Mutating a minibinder against a Legionella Fic/DOC family protein

The target was a Fic/DOC family protein from Legionella, possibly a single domain of it. Its site was a mostly helical surface, part hydrophobic and part charged, bordered by loops. The 93-residue binder met it with two helices and an acidic N-terminal tail. All structures and outcomes here were computed, and none was measured.

Target sequence: MLEIFDENHCFSAEDLCNIHELWLGDVYPFAGKYRTVNMEKAGFPFAPAINIAKLMVAFEKEYLSNYTPCHYTDLDELAYALGVVHVEFIIIHPFREGNGRTARLLADLMVMQAKKPPLNYTAIDQTQNPEGFSHYILAIHAGFTGDYSLISSIFKLLIEQSI

Starting binder: DDDDDDDDYLFDRLDDDSRRSYLRRWRSLLRRVYDKFKKSRDAGDRARVVYYFRLFIALFRLFAAFFGNGRRDADDFREIFRMFRRMEEFLRR

Each variant was compared with the parent, meaning the best design up to that point. Mutations always refer to the binder.

The first variant was Leu55→Phe/Phe66→Trp, both in helix 2. Leu55 had rested on target Phe5 and Met112, and Phe66 on target Val27. Predicted engagement of the target waned. Phe55 added target Ile4 and Leu109, and Trp66 added target Trp23, but helix 1 lost hydrogen bonds. The extra bulk may have shifted the binder, though neither mutation was tested alone.

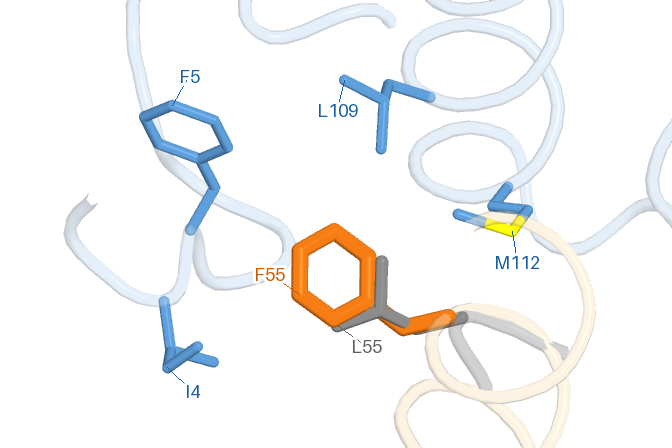
Leu55→Phe with target Ile4, Phe5, Leu109 and Met112; close-ups show the old side chain in gray, the new in orange and target residues in blue. The close-ups each come from a single predicted structure, whose polar contacts are dashed; the text follows the consensus of the predictions, so the two can differ.

In Asp3→Ala/Tyr22→Ala, the tail's Asp3 had hydrogen-bonded to the target backbone from Gly98 to Gly100, while Tyr22 in helix 1 had lain against target Trp23 and Asp26. All told, the variant was predicted to bind about the same. Ala3 moved to target Tyr136 and Ala22 still touched Asp26, suggesting that neither original side chain was essential.

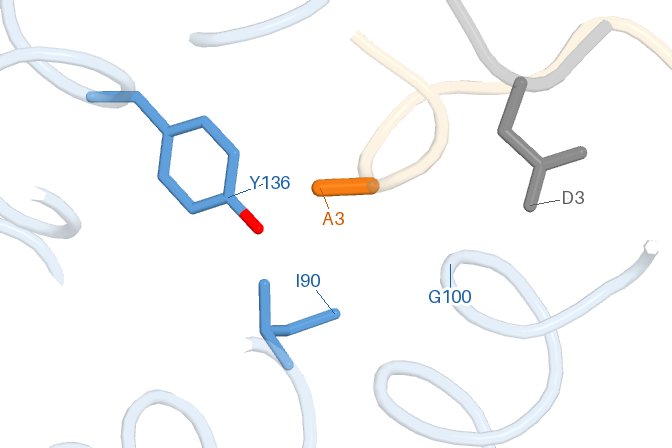
Asp3→Ala with target Ile90, Gly100 and Tyr136, the old binder overlaid on the new pose.

Leu59→Glu changed a helix 2 residue that had contacted target Phe5. Modelled binding was severely impaired, and no reliable pose emerged. The likely cause was the cost of stripping water from a carboxylate to bury it beside an aromatic ring.

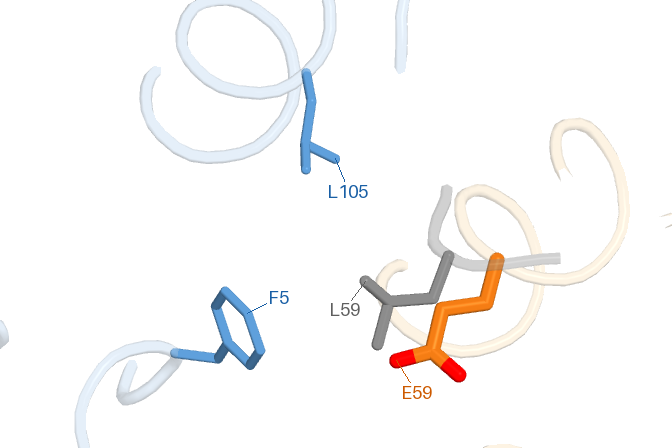
Leu59→Glu with target Phe5 and Leu105, the variant overlaid on the parent's pose.

Arg25→Tyr replaced a helix 1 arginine that had formed a salt bridge with target Asp26 and hydrogen bonds to the backbone of target Glu21 and Leu22. The complex was predicted to form far less readily. Tyr25 kept only the packing against Leu22. A neutral ring probably could not substitute for a guanidinium group, which offers both positive charge and several hydrogen bond donors.

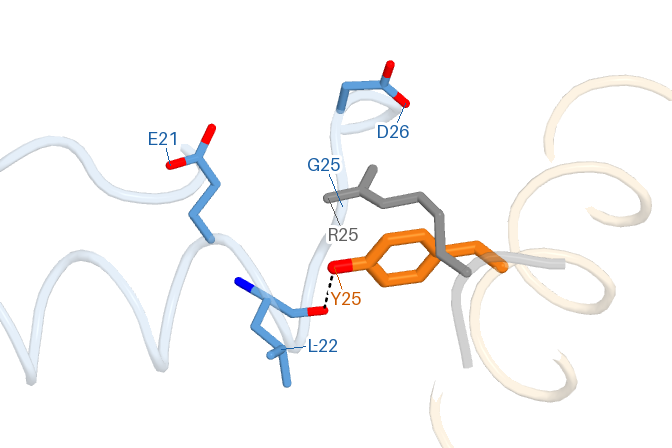
Arg25→Tyr with target Glu21, Leu22, Gly25 and Asp26.

Asp5→Glu lengthened a tail residue that had been salt-bridged to target Arg101. With it in place, predicted binding stayed roughly level. Glu5 lost the bridge and sat near the similarly charged target Asp125, so that ion pair apparently contributed little.

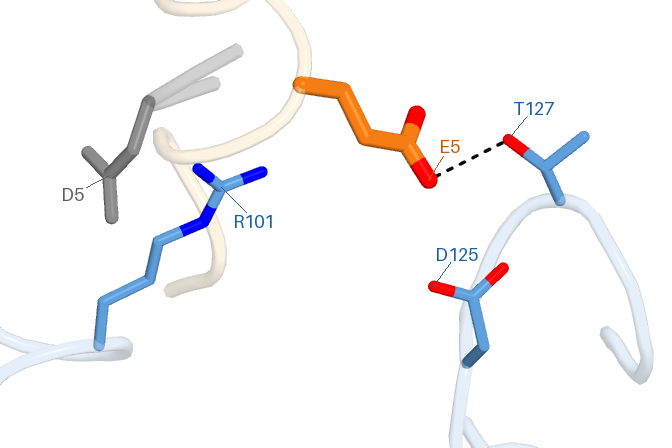
Asp5→Glu with target Arg101, Asp125 and Thr127, the old binder overlaid on the new pose.

Asp1→Ser altered the tip of the tail, whose backbone had hydrogen-bonded to target Lys41. The calculations indicated that it was about neutral toward complex formation. Ser1 only grazed Lys41, and a bond at a presumably mobile chain end seemed cheap to lose.

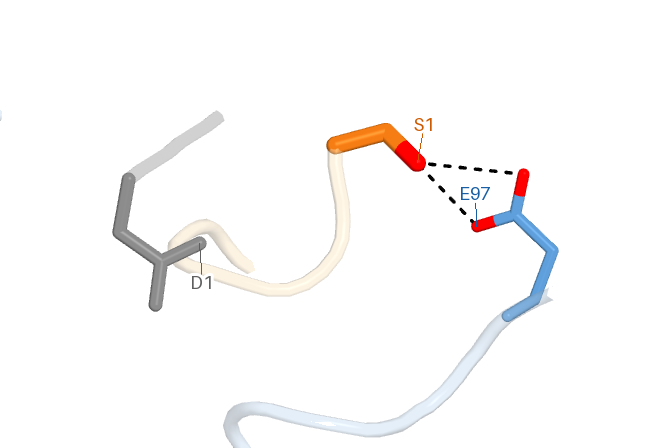
Asp1→Ser with target Glu97, the old binder overlaid on the new pose.

Asp1→Ser/Asp2→Arg repeated that mutation and reversed the charge of Asp2, which had just brushed target Lys41. Predicted engagement persisted essentially unchanged. Ser1 lay loosely by target Gln126, and Arg2 took over the bond to Lys41 through its backbone, which may explain why the charge mattered so little.

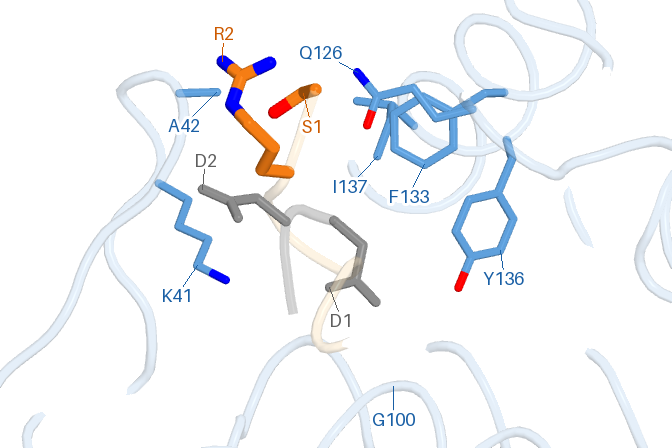
Asp1→Ser/Asp2→Arg with target Lys41, Ala42, Gly100, Gln126, Phe133, Tyr136 and Ile137.

Arg61→Met removed a helix 2 charge that had paired with target Asp108, along with a hydrogen bond to the target Leu119 backbone. Overall, the variant was expected to bind more weakly. Met61 found no lasting contact, and binder Leu62 lost its backbone hydrogen bond to target Trp23. This parent seemed to depend on the arginine's polar links.

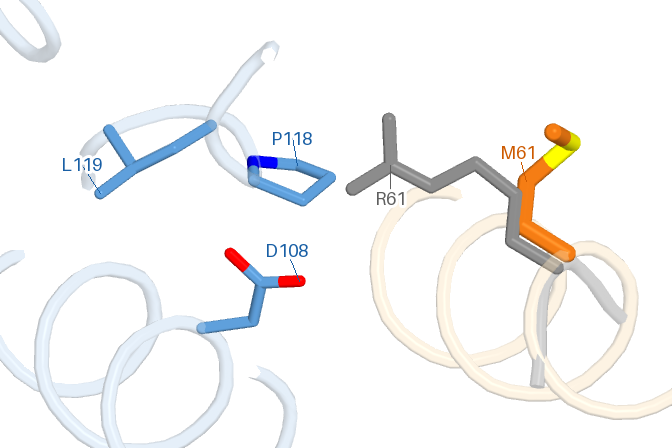
Arg61→Met with target Asp108, Pro118 and Leu119.

Asp1→Glu/Arg25→Glu revisited the binder's contact with target Lys41 and its arginine network around target Asp26. Predicted binding was impaired. Glu1 hardly reached Lys41, while Glu25 put a negative charge beside Asp26. Position 25 was the likelier cause, given the earlier variants, although this pair did not isolate it.

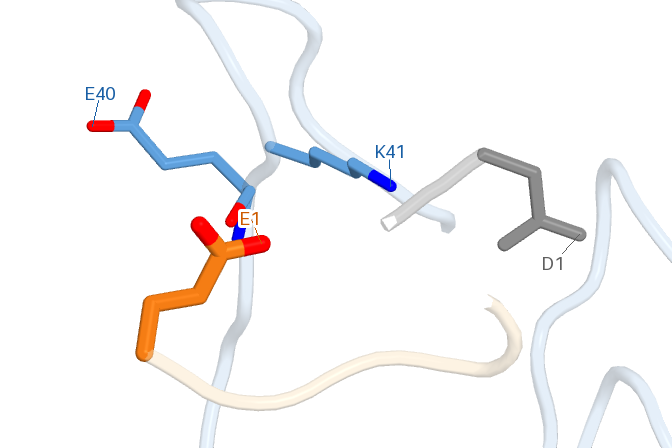
Asp1→Glu with target Glu40 and Lys41, the old binder overlaid on the new pose.

Ile57→Met/Ala65→Lys fell in helix 2, where Ile57 had skimmed target Pro118 and Ala65 had sat against target Arg101. The modelled complex formed less readily. Met57 made no stable contact, Lys65 brought its positive charge up to Arg101, and binder Tyr22 and Leu62 each lost an interaction with target Trp23. Repulsion was a plausible reason, but Met57 could have contributed.

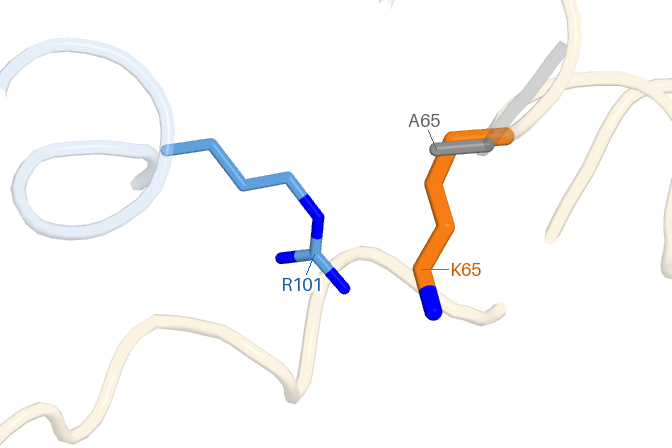
Ala65→Lys with target Arg101.

Trp26→Phe shrank a helix 1 ring that had leaned on target Trp23. With this mutation, predicted binding rose, and the variant became the parent. Phe26 had no persistent target contact, and binder Tyr22 also came off Trp23. The contacts did not explain the gain, though a smaller ring may have let the helices settle better.

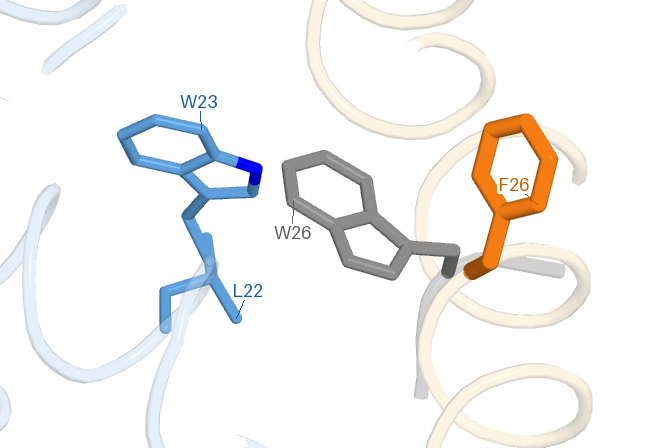
Trp26→Phe with target Leu22 and Trp23.

Asp5→Asn neutralized a residue that, in this parent, had bridged to target Arg101 and Arg104 while lying near target Asp125. The calculations showed little effect on complex formation. Asn5 made only glancing contact with Arg101. As with glutamate here, the salt bridges appeared dispensable, perhaps because exposed ion pairs compete with water.

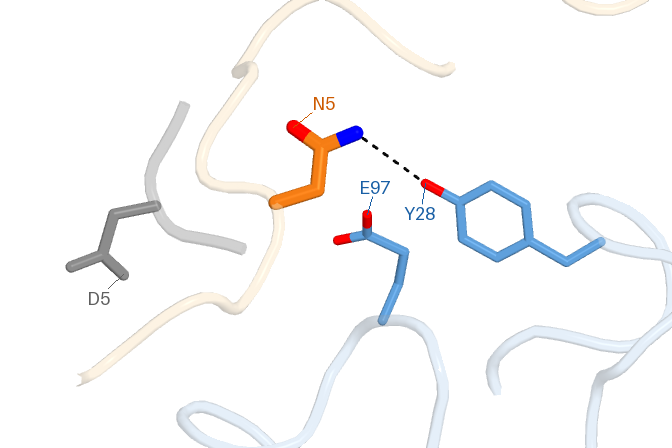
Asp5→Asn with target Tyr28 and Glu97, the old binder overlaid on the new pose.

Ala58→Val/Phe66→Val enlarged one helix 2 residue and trimmed another. Ala58 had scarcely reached target Leu105, Met112 and Pro118, and Phe66 had covered target Trp23 and Leu24. Predicted engagement intensified, and both mutations joined Phe26 in the parent. Val58 nestled against target Asp108 and Pro118, Val66 kept Trp23, and binder Arg61 gave up its bridge to Asp108. Filling a gap at 58 or shedding bulk at 66 could have helped, but the two were never separated.

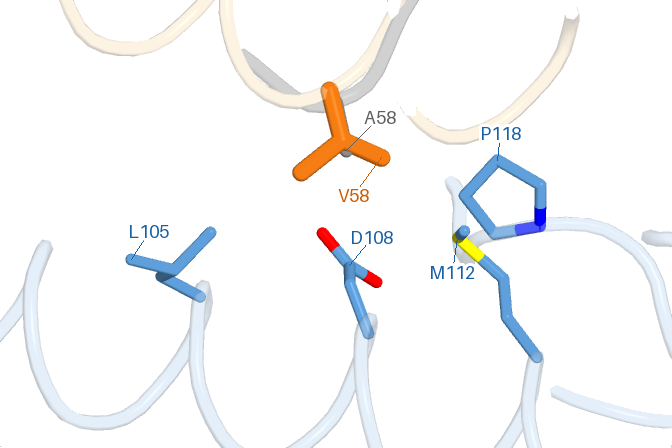
Ala58→Val with target Leu105, Asp108, Met112 and Pro118.

In Leu55→Arg/Leu62→Phe, Leu55 had contacted target Phe5 and Met112, and Leu62, further along helix 2, had met target Trp23. Taken together, the variant was predicted to bind much more weakly. Yet Arg55 gained hydrogen bonds to the backbone of target Leu2 and Phe5, and Phe62 added target Ile19, Arg101 and Leu105. Several helix 1 contacts disappeared. Crowding at either position, or a partly buried charge at 55, may have outweighed the new contacts.

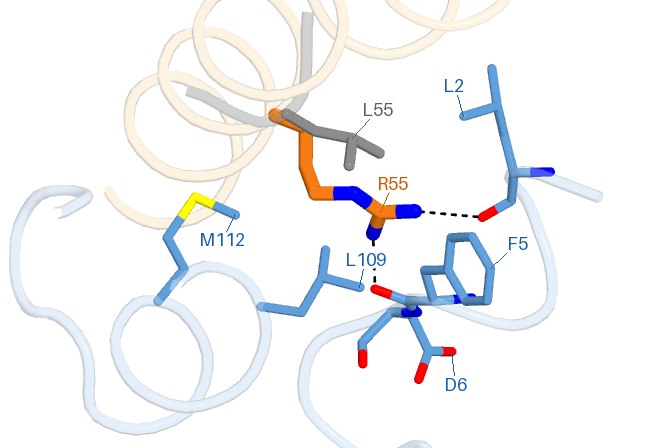
Leu55→Arg with target Leu2, Phe5, Asp6, Leu109 and Met112.

Arg54→Asn shortened a helix 2 side chain that had stretched over target Met112, Pro117 and Pro118 and hydrogen-bonded to the target Lys116 backbone. Modelled binding was largely preserved. Asn54 still touched Met112 and Pro118, which was apparently enough without the arginine's reach or charge.

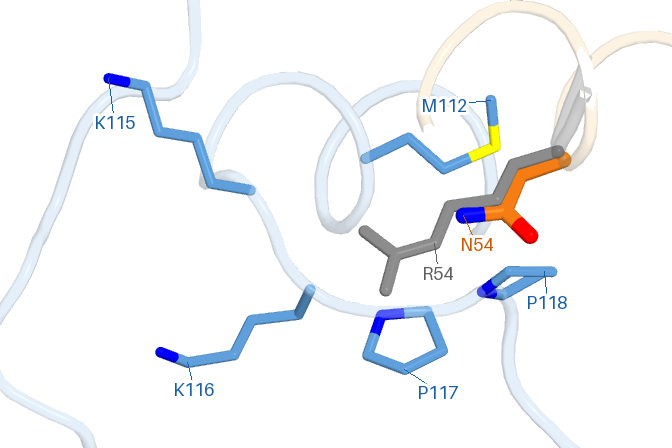
Arg54→Asn with target Met112, Lys115, Lys116, Pro117 and Pro118.

Arg61→Glu reversed the charge of a residue that by now only grazed target Leu119. The complex was predicted to form about as readily. Glu61 held no consistent contact. The contrast with Arg61→Met probably reflected the different parent, in which the bridge to target Asp108 was already gone.

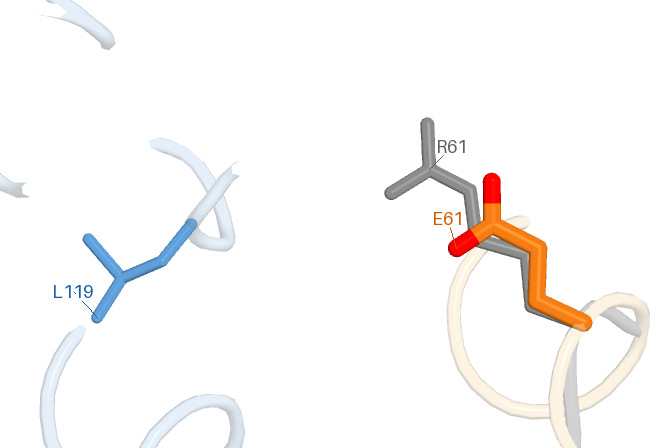
Arg61→Glu with target Leu119.

Ser21→Arg replaced a helix 1 serine that had hydrogen-bonded to target Asp26. Expected binding stayed about level. Arg21 formed a salt bridge with Asp26, but binder Tyr22 lost its backbone hydrogen bond to that residue, so the gain and loss may have cancelled.

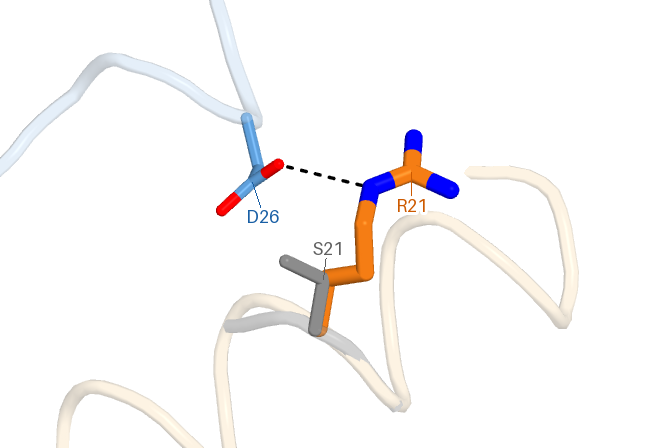
Ser21→Arg with target Asp26.

The best design overall was Trp26→Phe/Ala58→Val/Phe66→Val. It was predicted to bind far better than the starting design, with a confidently modelled interface.

Final binder: DDDDDDDDYLFDRLDDDSRRSYLRRFRSLLRRVYDKFKKSRDAGDRARVVYYFRLFIVLFRLFAAVFGNGRRDADDFREIFRMFRRMEEFLRR

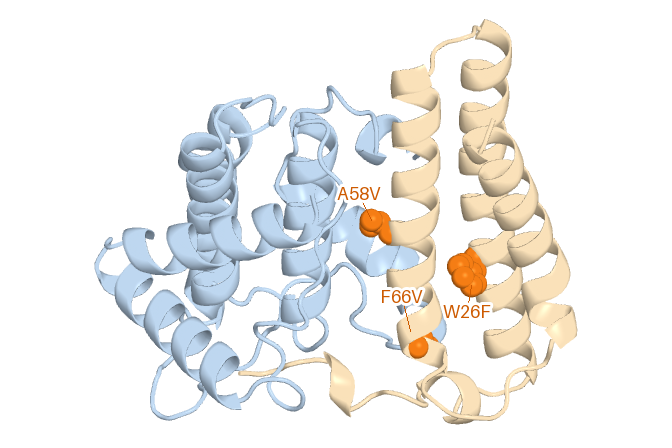
The whole final complex, with the target in pale blue, the binder in pale orange and side chains differing from the start as orange spheres.

For this target, the predictions favored a hydrophobic face of moderately sized side chains, backed by one well-placed charge. The clearest needs were a nonpolar residue at binder position 59, leucine against target Phe5, and arginine at 25, bonding to target Asp26 and the nearby backbone. On evidence from paired mutations, they also favored leucine at 55 against target Phe5 and Met112, leucine at 62 and valine at 66 against target Trp23, and valine at 58 by target Pro118. Phenylalanine was preferred to tryptophan at 26.

The tested tail positions and positions 21, 22 and 54 tolerated change, and Arg61 seemed to matter only while it reached target Asp108. The predictions argued against charge in the Phe5 patch and, less directly, against like charges facing target Asp26 or Arg101 and extra bulk at 55, 62 or 66, even when that bulk added contacts.